User: Which surface of cytochrome c oxidase subunit 6B1 does this nanobody cover?

Target: MAEDIKTKIKNYKTAPFDSRFPNQNQTRNCWQNYLDFHRCEKAMTAKGGDVSVCEWYRRVYKSLCPISWVSTWDDRRAEGTFPGKI

Starting nanobody: QVQLQESGGGLVQAGGSLRLSCAASRSLDNFLTVNWYRQPPGMQRELVATITSRGGTNYADSVKGRFTISRDRARNTVYLQMNSLKPEDTGVYYCNAEGIDLRSGEFLDYWGQGTQVTVSS

Computed backbone of the complex, before any changes:
Amino acid sequence: MAEDIKTKIKNYKTAPFDSRFPNQNQTRNCWQNYLDFHRCEKAMTAKGGDVSVCEWYRRVYKSLCPISWVSTWDDRRAEGTFPGKI
Amino acid sequence: QVQLQESGGGLVQAGGSLRLSCAASRSLDNFLTVNWYRQPPGMQRELVATITSRGGTNYADSVKGRFTISRDRARNTVYLQMNSLKPEDTGVYYCNAEGIDLRSGEFLDYWGQGTQVTVSS
């Protein structure tokens, strides 16, 4: 039932394509790329790796997410109240 | 909690125009997208148009060049201007807002009750 809508949306882009999140799920795409960036950054920092490999995730969430959401989530991560697991 | 109310549907002759409105009971600040879907008779609901919080728009191929989605932030209202209407555009049009609760991480997905659009030949 929902699969036909998802198929149509795959050909329909407003942001970098990510098959996990068709266009109708831009909120989920924003959220996941914010998480992926910070998870990637944490992992690279912990092993002394190159954090620049995480830049794609940063670029995507900066493009998709409202600035106020990013500001709020950055503050909550600093406070220990961010709802996502990083 | 956000309530969405569609209006502006009706009966129109092919080639005509309608403007649908989706009025939100509260600010749409928690929402990344506001969307118009339609459900043609006997068919699955399909995405028609999207507007993002930054004003970016996207359209189904079947409506590109004929439909325009827009937002009036002061009125908490999103519009769908439908021009050059065809009988194939007949269906129930739904407004949808998608977002996330910034504190809890809970995804938000609100729908209006729909407005009927009927395009006669």
């Amino acid at each position: 039932m929902a699969e036909d809508i998802k198929t149509k949306i795959k050909n329909y882009k407003t942001a970098p394509f990510d098959s996990r999140f068709p266009n109708q799920n831009q909120t989920r795409n924003c959220w996941q790329n914010y998480l992926d960036f910070h998870r990637c950054e944490k992992a690279m920092t912990a092993k002394g790796g190159d954090v620049s490999v995480c830049e794609w995730y940063r670029r995507v969430y900066k493009s998709l997410c409202p600035i106020s959401w990013v500001s709020t989530w950055d503050d909550r991560r600093a406070e220990g109240t961010f709802p996502g697991k990083i | 909690q956000v309530q969405l109310q569609e209006s502006g549907g009706g009966l129109v002759q092919a080639g005509g125009s309608l403007r649908l409105s989706c009025a939100a009971s509260r600010s749409l600040d928690n929402f990344l997208t506001v969307n118009w879907y339609r459900q043609p008779p006997g068919m699955q609901r399909e995405l028609v148009a999207t507007i993002t919080s930054r004003g970016g728009t996207n359209y189904a191929d079947s409506v590109k060049g004929r439909f325009t989605i827009s937002r009036d932030r002061a009125r908490n209202t999103v519009y769908l201007q439908m021009n050059s209407l065809k009988p194939e555009d007949t269906g129930v049009y739904y407004c949808n807002a998608e977002g996330i609760d910034l504190r809890s991480g809970e995804f938000l997905d609100y729908w209006g009750q729909g407005t009927q659009v009927t395009v006669s030949s």

Reply: A largely helical one, with polar Q26, T27 and R28 alongside P66, the tryptophans W31, W69 and W73, and R76. Numbering is sequential along each chain, without antibody conventions. Nothing here has been made or assayed; structures and binding effects alike are computed.

User: Each round changes the incumbent, the best design so far. The first makes N30L and L32R in CDR1. N30 grazes target W69, while L32 rests against target Q26, T27, P66 and W69. Harmful or helpful?

Reply: Helpful, the predictions say, and both carry forward. L30 still only grazes W69. R32 keeps leucine's contacts and adds hydrogen bonds to the target backbone at N23 and L64. Arginine's long stem and polar tip probably suit this mixed surface, though neither change is tried alone.

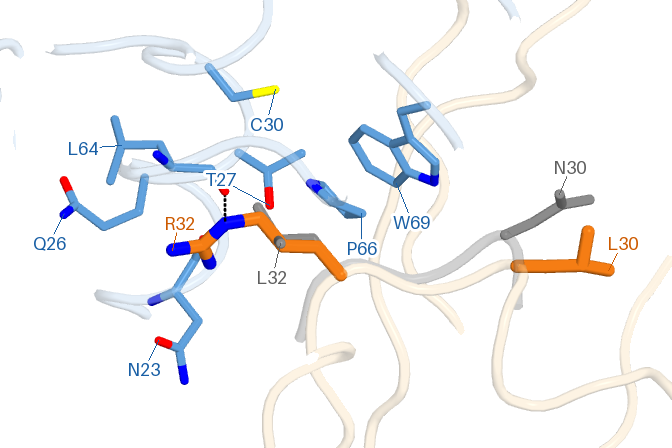
L32R and N30L near target N23, Q26, T27, L64, P66 and W69, with old side chains gray, new ones orange and the target blue. These views use one predicted model apiece and draw its polar contacts as dashes; a bond that most other predictions lack is treated as absent in the text.

User: Should I expect R32F, replacing that arginine, to leave binding intact or change it?

Reply: Expect a change, much for the worse, with no reliable pose. Phenylalanine cannot donate those hydrogen bonds, and its rigid ring may fit poorly.

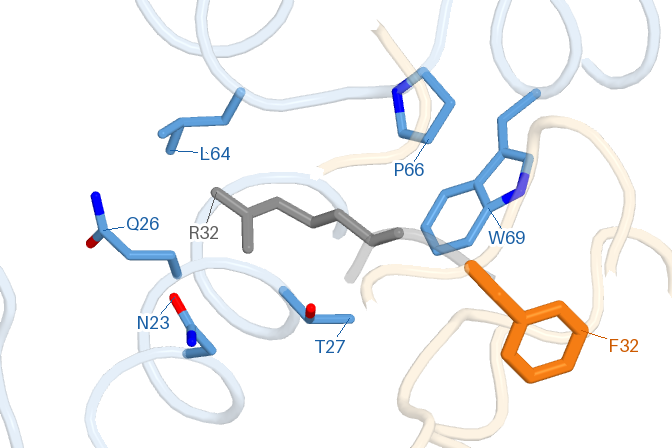
R32F overlaid on the incumbent's pose, near target N23, L64, P66 and W69.

User: In CDR3, I100 lies against target T27, W31, W69 and W73, and L102 against W69, T72 and W73. Do I100L and L102K improve complementarity?

Reply: No, predicted binding worsens sharply, and the placement becomes uncertain. Lysine brings charge to a greasy patch and leucine branches differently from isoleucine; either could be responsible.

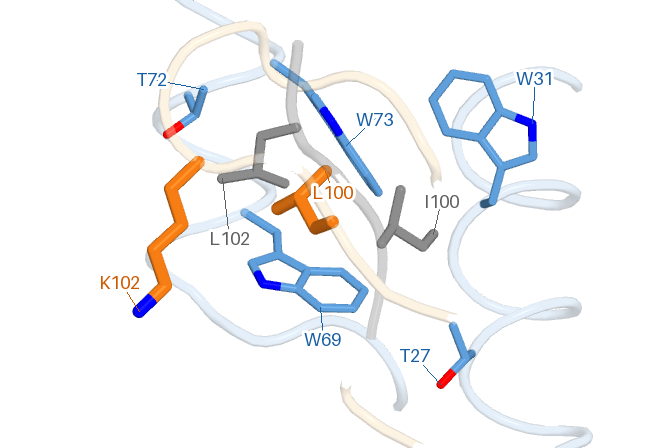
I100L and L102K with target T27, W31, W69, T72 and W73.

User: I100L now comes with L30D and S53R. L30 skims target W69, and S53 in CDR2 contacts target P66. Harmful or helpful to the complex?

Reply: Very harmful in the model, which settles on no pose. I100L recurs from the previous round, making it a suspect, but either new charge could also contribute.

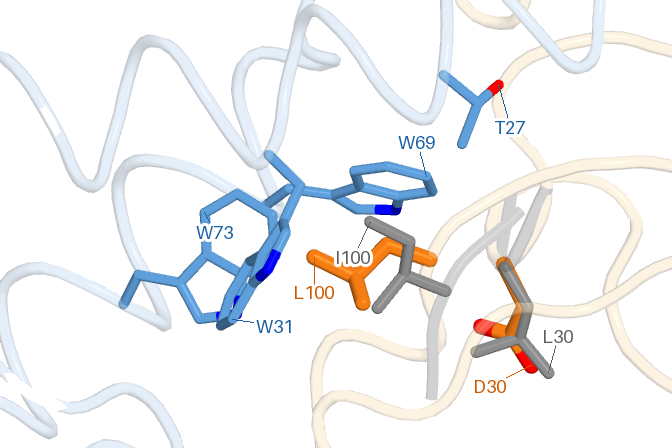
I100L and L30D overlaid on the incumbent's pose, near target T27, W31, W69 and W73.

User: What about F31L, T50G and F107I? F31 brushes target W69, T50 hydrogen-bonds to target N23, and F107 covers target T27, R28 and W31.

Reply: Very harmful, apparently: no dependable complex is predicted. All three shrink side chains, so lost packing or the missing threonine hydroxyl may matter.

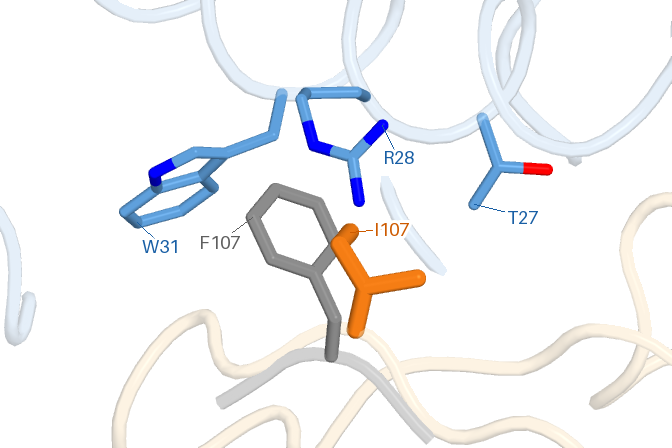
F107I beside target T27, R28 and W31.

User: Should I expect R54D, L102Y and F107E to leave binding intact? R54 in CDR2 contacts target I67 and hydrogen-bonds to the backbone of target K62 and C65. L102 and F107 sit against the target's tryptophans.

Reply: Expect it to weaken. D54 has no lasting contact. Y102 keeps target T72 and W73, adding a backbone hydrogen bond with W73, but leaves W69. E107 forms a salt bridge with target R28 while giving up T27 and W31. The new bonds seem not to repay the lost contacts.

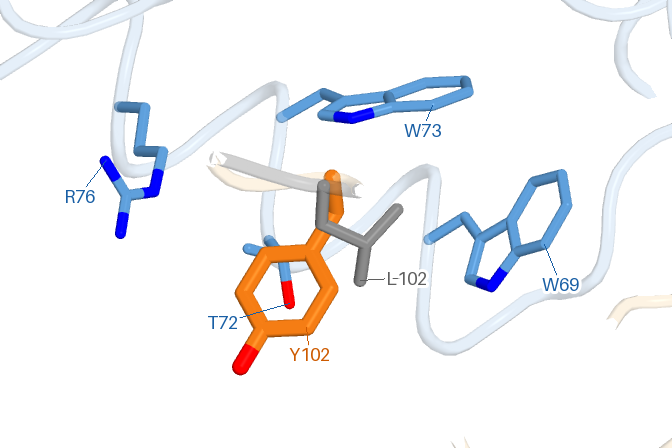
L102Y with target W69, T72, W73 and R76.

User: D29 in CDR1 lightly touches target S68 and W69, and G99 in CDR3 skims target T27 and W69. Do D29E and G99L improve the fit?

Reply: No, computed binding is far worse, without a trustworthy pose. Glycine may permit a tight approach or backbone bend that leucine cannot, though D29E could share the blame.

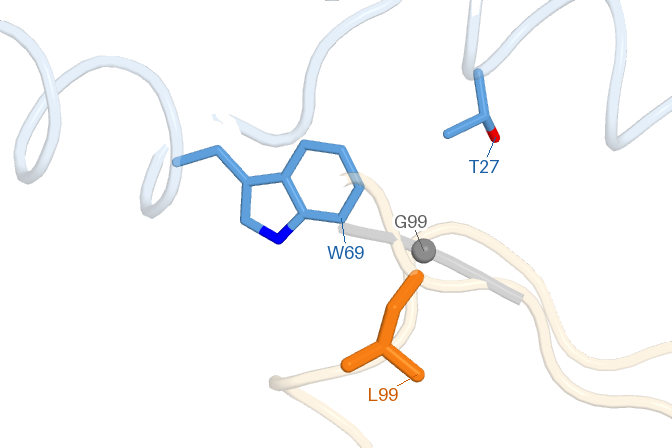
G99L overlaid on the incumbent's pose, near target T27 and W69.

User: Are I100Y and G105W harmful or helpful to the complex? I100 nestles among the target's tryptophans, and G105 in CDR3 just reaches target W31 and P83.

Reply: Strongly harmful, by prediction, with no clear binding position. Aromatic rings often pack well together, but these may need more room than exists.

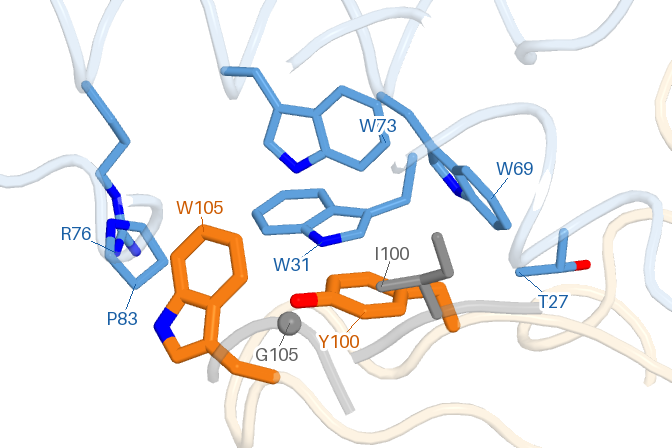
I100Y and G105W with target W31, W69, W73 and P83.

User: Next come T50Y, N58T and R103D. In CDR2, T50 hydrogen-bonds to target N23 and N58 has no steady partner. R103 in CDR3 leans on target R76. Harmful or helpful?

Reply: Helpful, as modelled, and all three enter the incumbent. Y50 packs against N23, T58 remains disengaged, and D103 forms a salt bridge with R76, which also gains a backbone hydrogen bond with binder L102. Ring packing and charge pairing are both plausible causes that this round cannot separate.

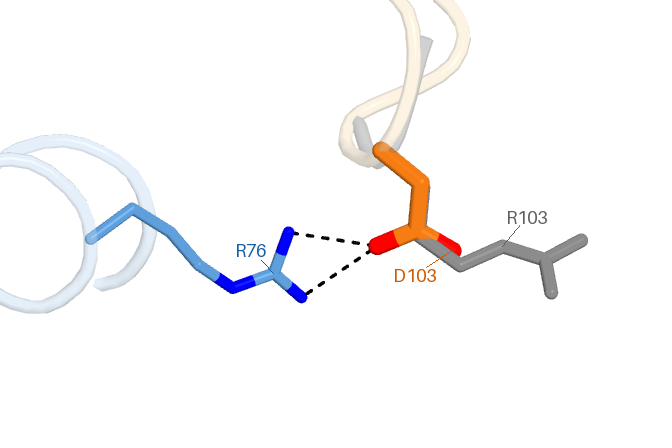
R103D beside target R76.

User: Should I expect T33A, L102Y and D109N to alter binding? T33 in CDR1 contacts target N23, D109 in CDR3 hydrogen-bonds to target Q24, and L102 rests on target W69, T72 and W73.

Reply: Yes, predicted binding is much worse and the pose unresolved. Alanine offers less surface and asparagine removes a charge, perhaps loosening the hold on N23 and Q24. L102Y could also contribute.

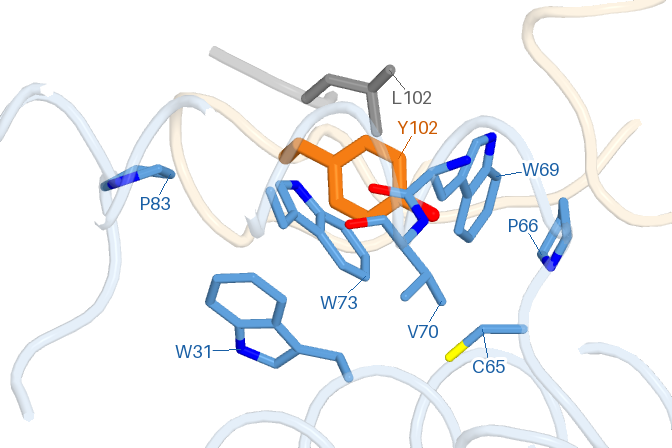
L102Y overlaid on the incumbent's pose, near target W31, P66, W69 and W73.

User: Binder N35 hydrogen-bonds to target N23. Does N35F improve complementarity?

Reply: No, modelled binding falls steeply and the nanobody shifts. F35 merely brushes target Q24, while binder T33, Y37 and L47 lose their packing against target N23, F21 and P22, respectively. The ring probably crowds a site suited to a small polar group.

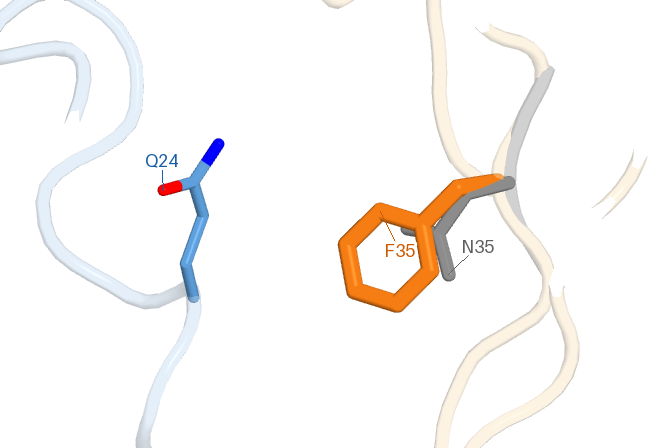
N35F near target Q24, with the old binder overlaid on the new pose.

User: T33 also sits against target N23. Is T33V harmful or helpful to the complex?

Reply: Harmful, the computation suggests. V33 keeps that contact and some hydrogen bonds appear elsewhere, but binder R54 leaves target I67 and binder D109 loses its hydrogen bond to target Q24. Valine nearly matches threonine's shape, so the hydroxyl may matter in these polar surroundings.

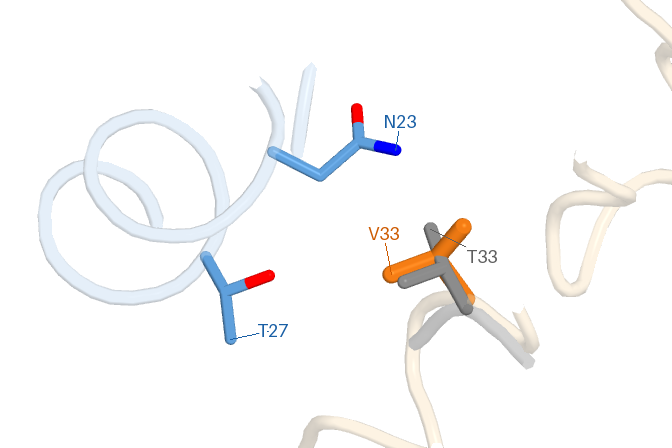
T33V with target N23 and T27.

User: D103 has a salt bridge with target R76. Is restoring arginine, D103R, harmful or helpful?

Reply: Helpful, apparently, and this prediction gives a new incumbent. R103 packs against R76 despite their like charges, binder R32 regains its hydrogen bond to the backbone of target N23, and binder L102 loses its bond with R76. Arginines can stack, but the contacts don't fully explain the result. The earlier gain now seems to belong to T50Y, N58T or both.

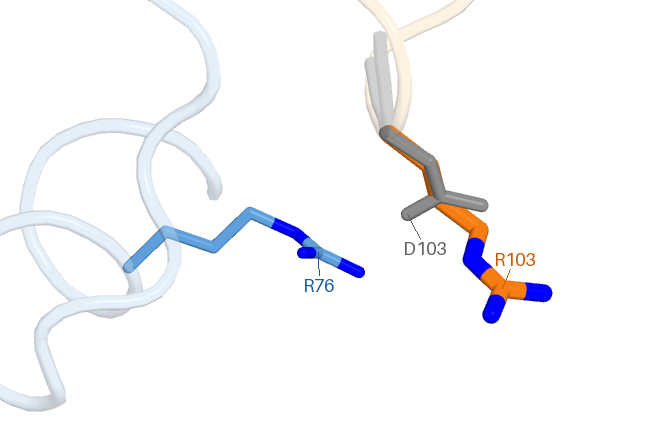
D103R beside target R76.

User: Binder F31 only grazes target W69. Should I expect F31I to leave binding intact?

Reply: Expect it to worsen. I31 grazes W69 too, but binder R32 loses its backbone bond to target N23, and binder D109 no longer packs against target Q24. The ring may support CDR1's shape from within.

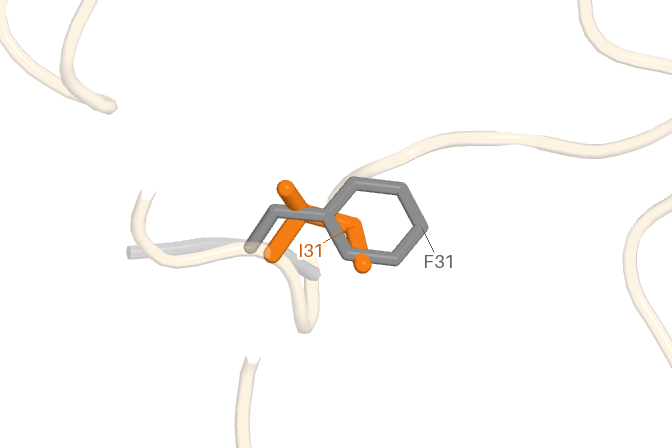
F31I, with no target residue close enough to be drawn.

User: L102 contacts target W69, T72 and W73, while G105 skims target W31 and P83. Do L102W and G105F improve complementarity?

Reply: No, predicted binding drops heavily, leaving no credible pose. Added bulk may again overcrowd CDR3, though neither change is isolated.

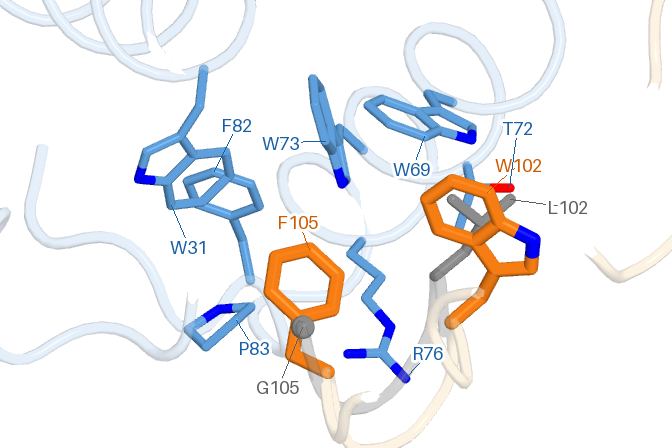
L102W and G105F with target W31, W69, T72, W73 and P83.

User: Are T33H and E98N harmful or helpful to the complex? T33 contacts target N23, while E98 in CDR3 lies against target N23 and Q24 and hydrogen-bonds to T27.

Reply: Severely harmful in the model, which cannot place the nanobody with confidence. Histidine may crowd N23, and the shorter asparagine may not reach T27.

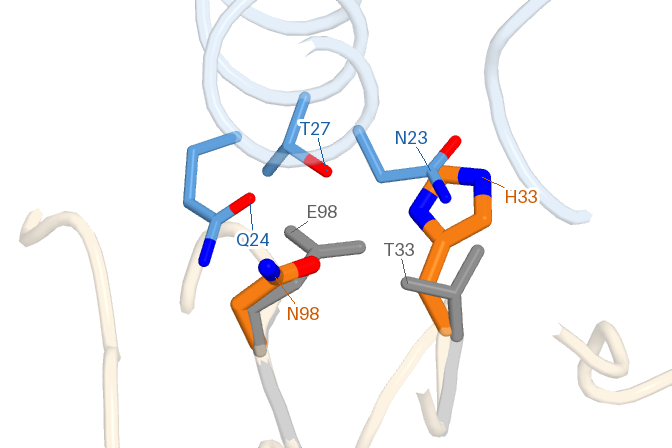
E98N and T33H overlaid on the incumbent's pose, near target N23, Q24 and T27.

User: And G99I, I100V and F107D? G99 skims target T27 and W69, I100 meets T27 and the tryptophans, and F107 covers target T27, R28 and W31.

Reply: Very harmful, apparently, with no stable placement predicted. Together they add bulk at a glycine, trim a hydrophobic contact and swap a ring for a charge. Any of these could disrupt CDR3's packing.

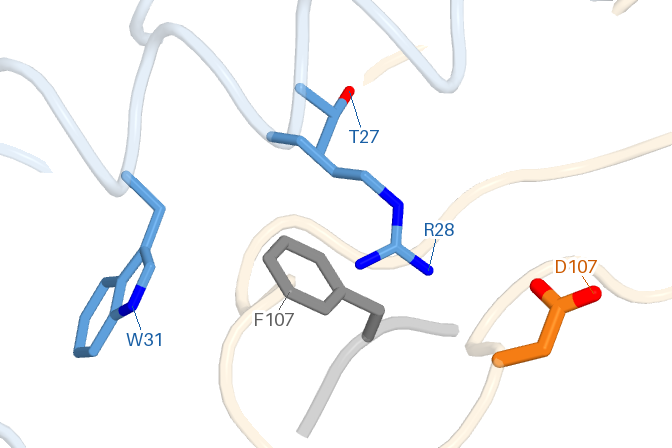
F107D overlaid on the incumbent's pose, near target T27, R28 and W31.

User: Binder L30 scarcely reaches target W69. Should I expect L30F to leave binding intact?

Reply: Yes, predicted binding is about the same, and the incumbent stays. F30 makes no persistent target contact, so this position seems peripheral.

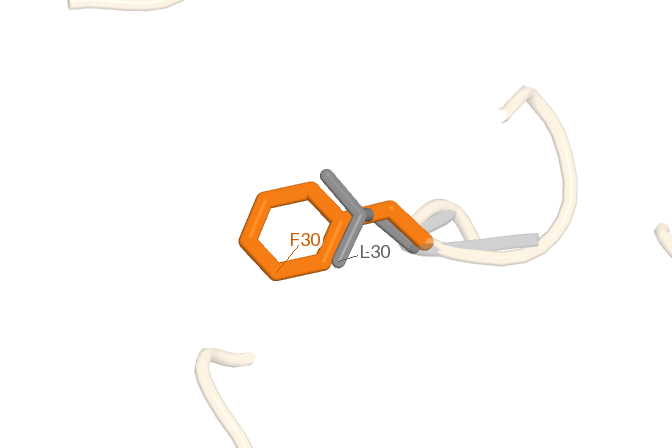
L30F, with no target residue close enough to be drawn.

User: Binder S53 now only brushes target P66. Does S53W improve complementarity?

Reply: No, computed binding worsens. W53 spreads over target L64, C65 and P66, but binder R32 loses its backbone bond to target N23 and binder R54 leaves target I67. The large ring seemingly gains contact at its neighbours' expense.

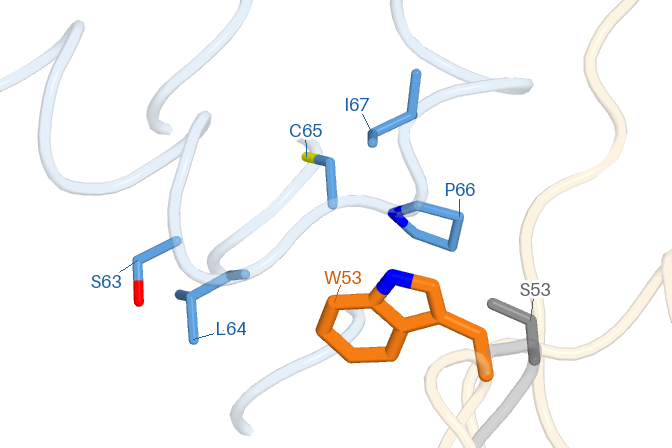
S53W with target L64, C65, P66 and I67.

User: Which design is best overall?

Reply: The incumbent from round 13, carrying N30L, L32R, T50Y and N58T. It is predicted to bind far better than the start, with a confidently modelled interface.

Final nanobody: QVQLQESGGGLVQAGGSLRLSCAASRSLDLFRTVNWYRQPPGMQRELVAYITSRGGTTYADSVKGRFTISRDRARNTVYLQMNSLKPEDTGVYYCNAEGIDLRSGEFLDYWGQGTQVTVSS

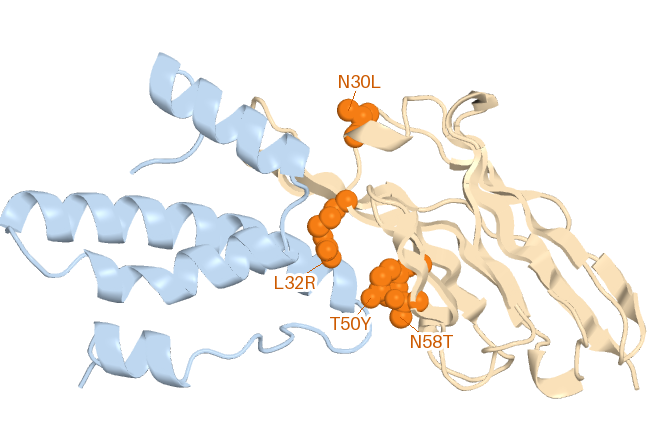
The whole final complex, with the target pale blue, the binder pale orange and side chains that differ from the start as orange spheres.

User: What does this target want from a binder?

Reply: The predictions favor arginine at binder position 32, packing against target P66 and W69 while hydrogen-bonding to N23 and T27. Around target N23, Q24 and T27, they favor the binder's polar T33 and N35, acidic E98 and D109, and probably aromatic Y50. Framework Y37, L47 and W111 cover target F21 and P22, though none is varied.

The target's tryptophans appear to suit the binder's aliphatic I100 and L102 and aromatic F107, with glycines kept at 99 and 105, although that evidence comes from combined changes. Binder R54 meets target I67, R103 is preferred to aspartate beside target R76, and F31 seems to help indirectly.

The predictions argue against phenylalanine at binder positions 32 and 35, tryptophan at 53, valine at 33 and, less certainly, extra bulk or charge where CDR3 meets the tryptophans. A new salt bridge or broader contact does not by itself improve predicted binding.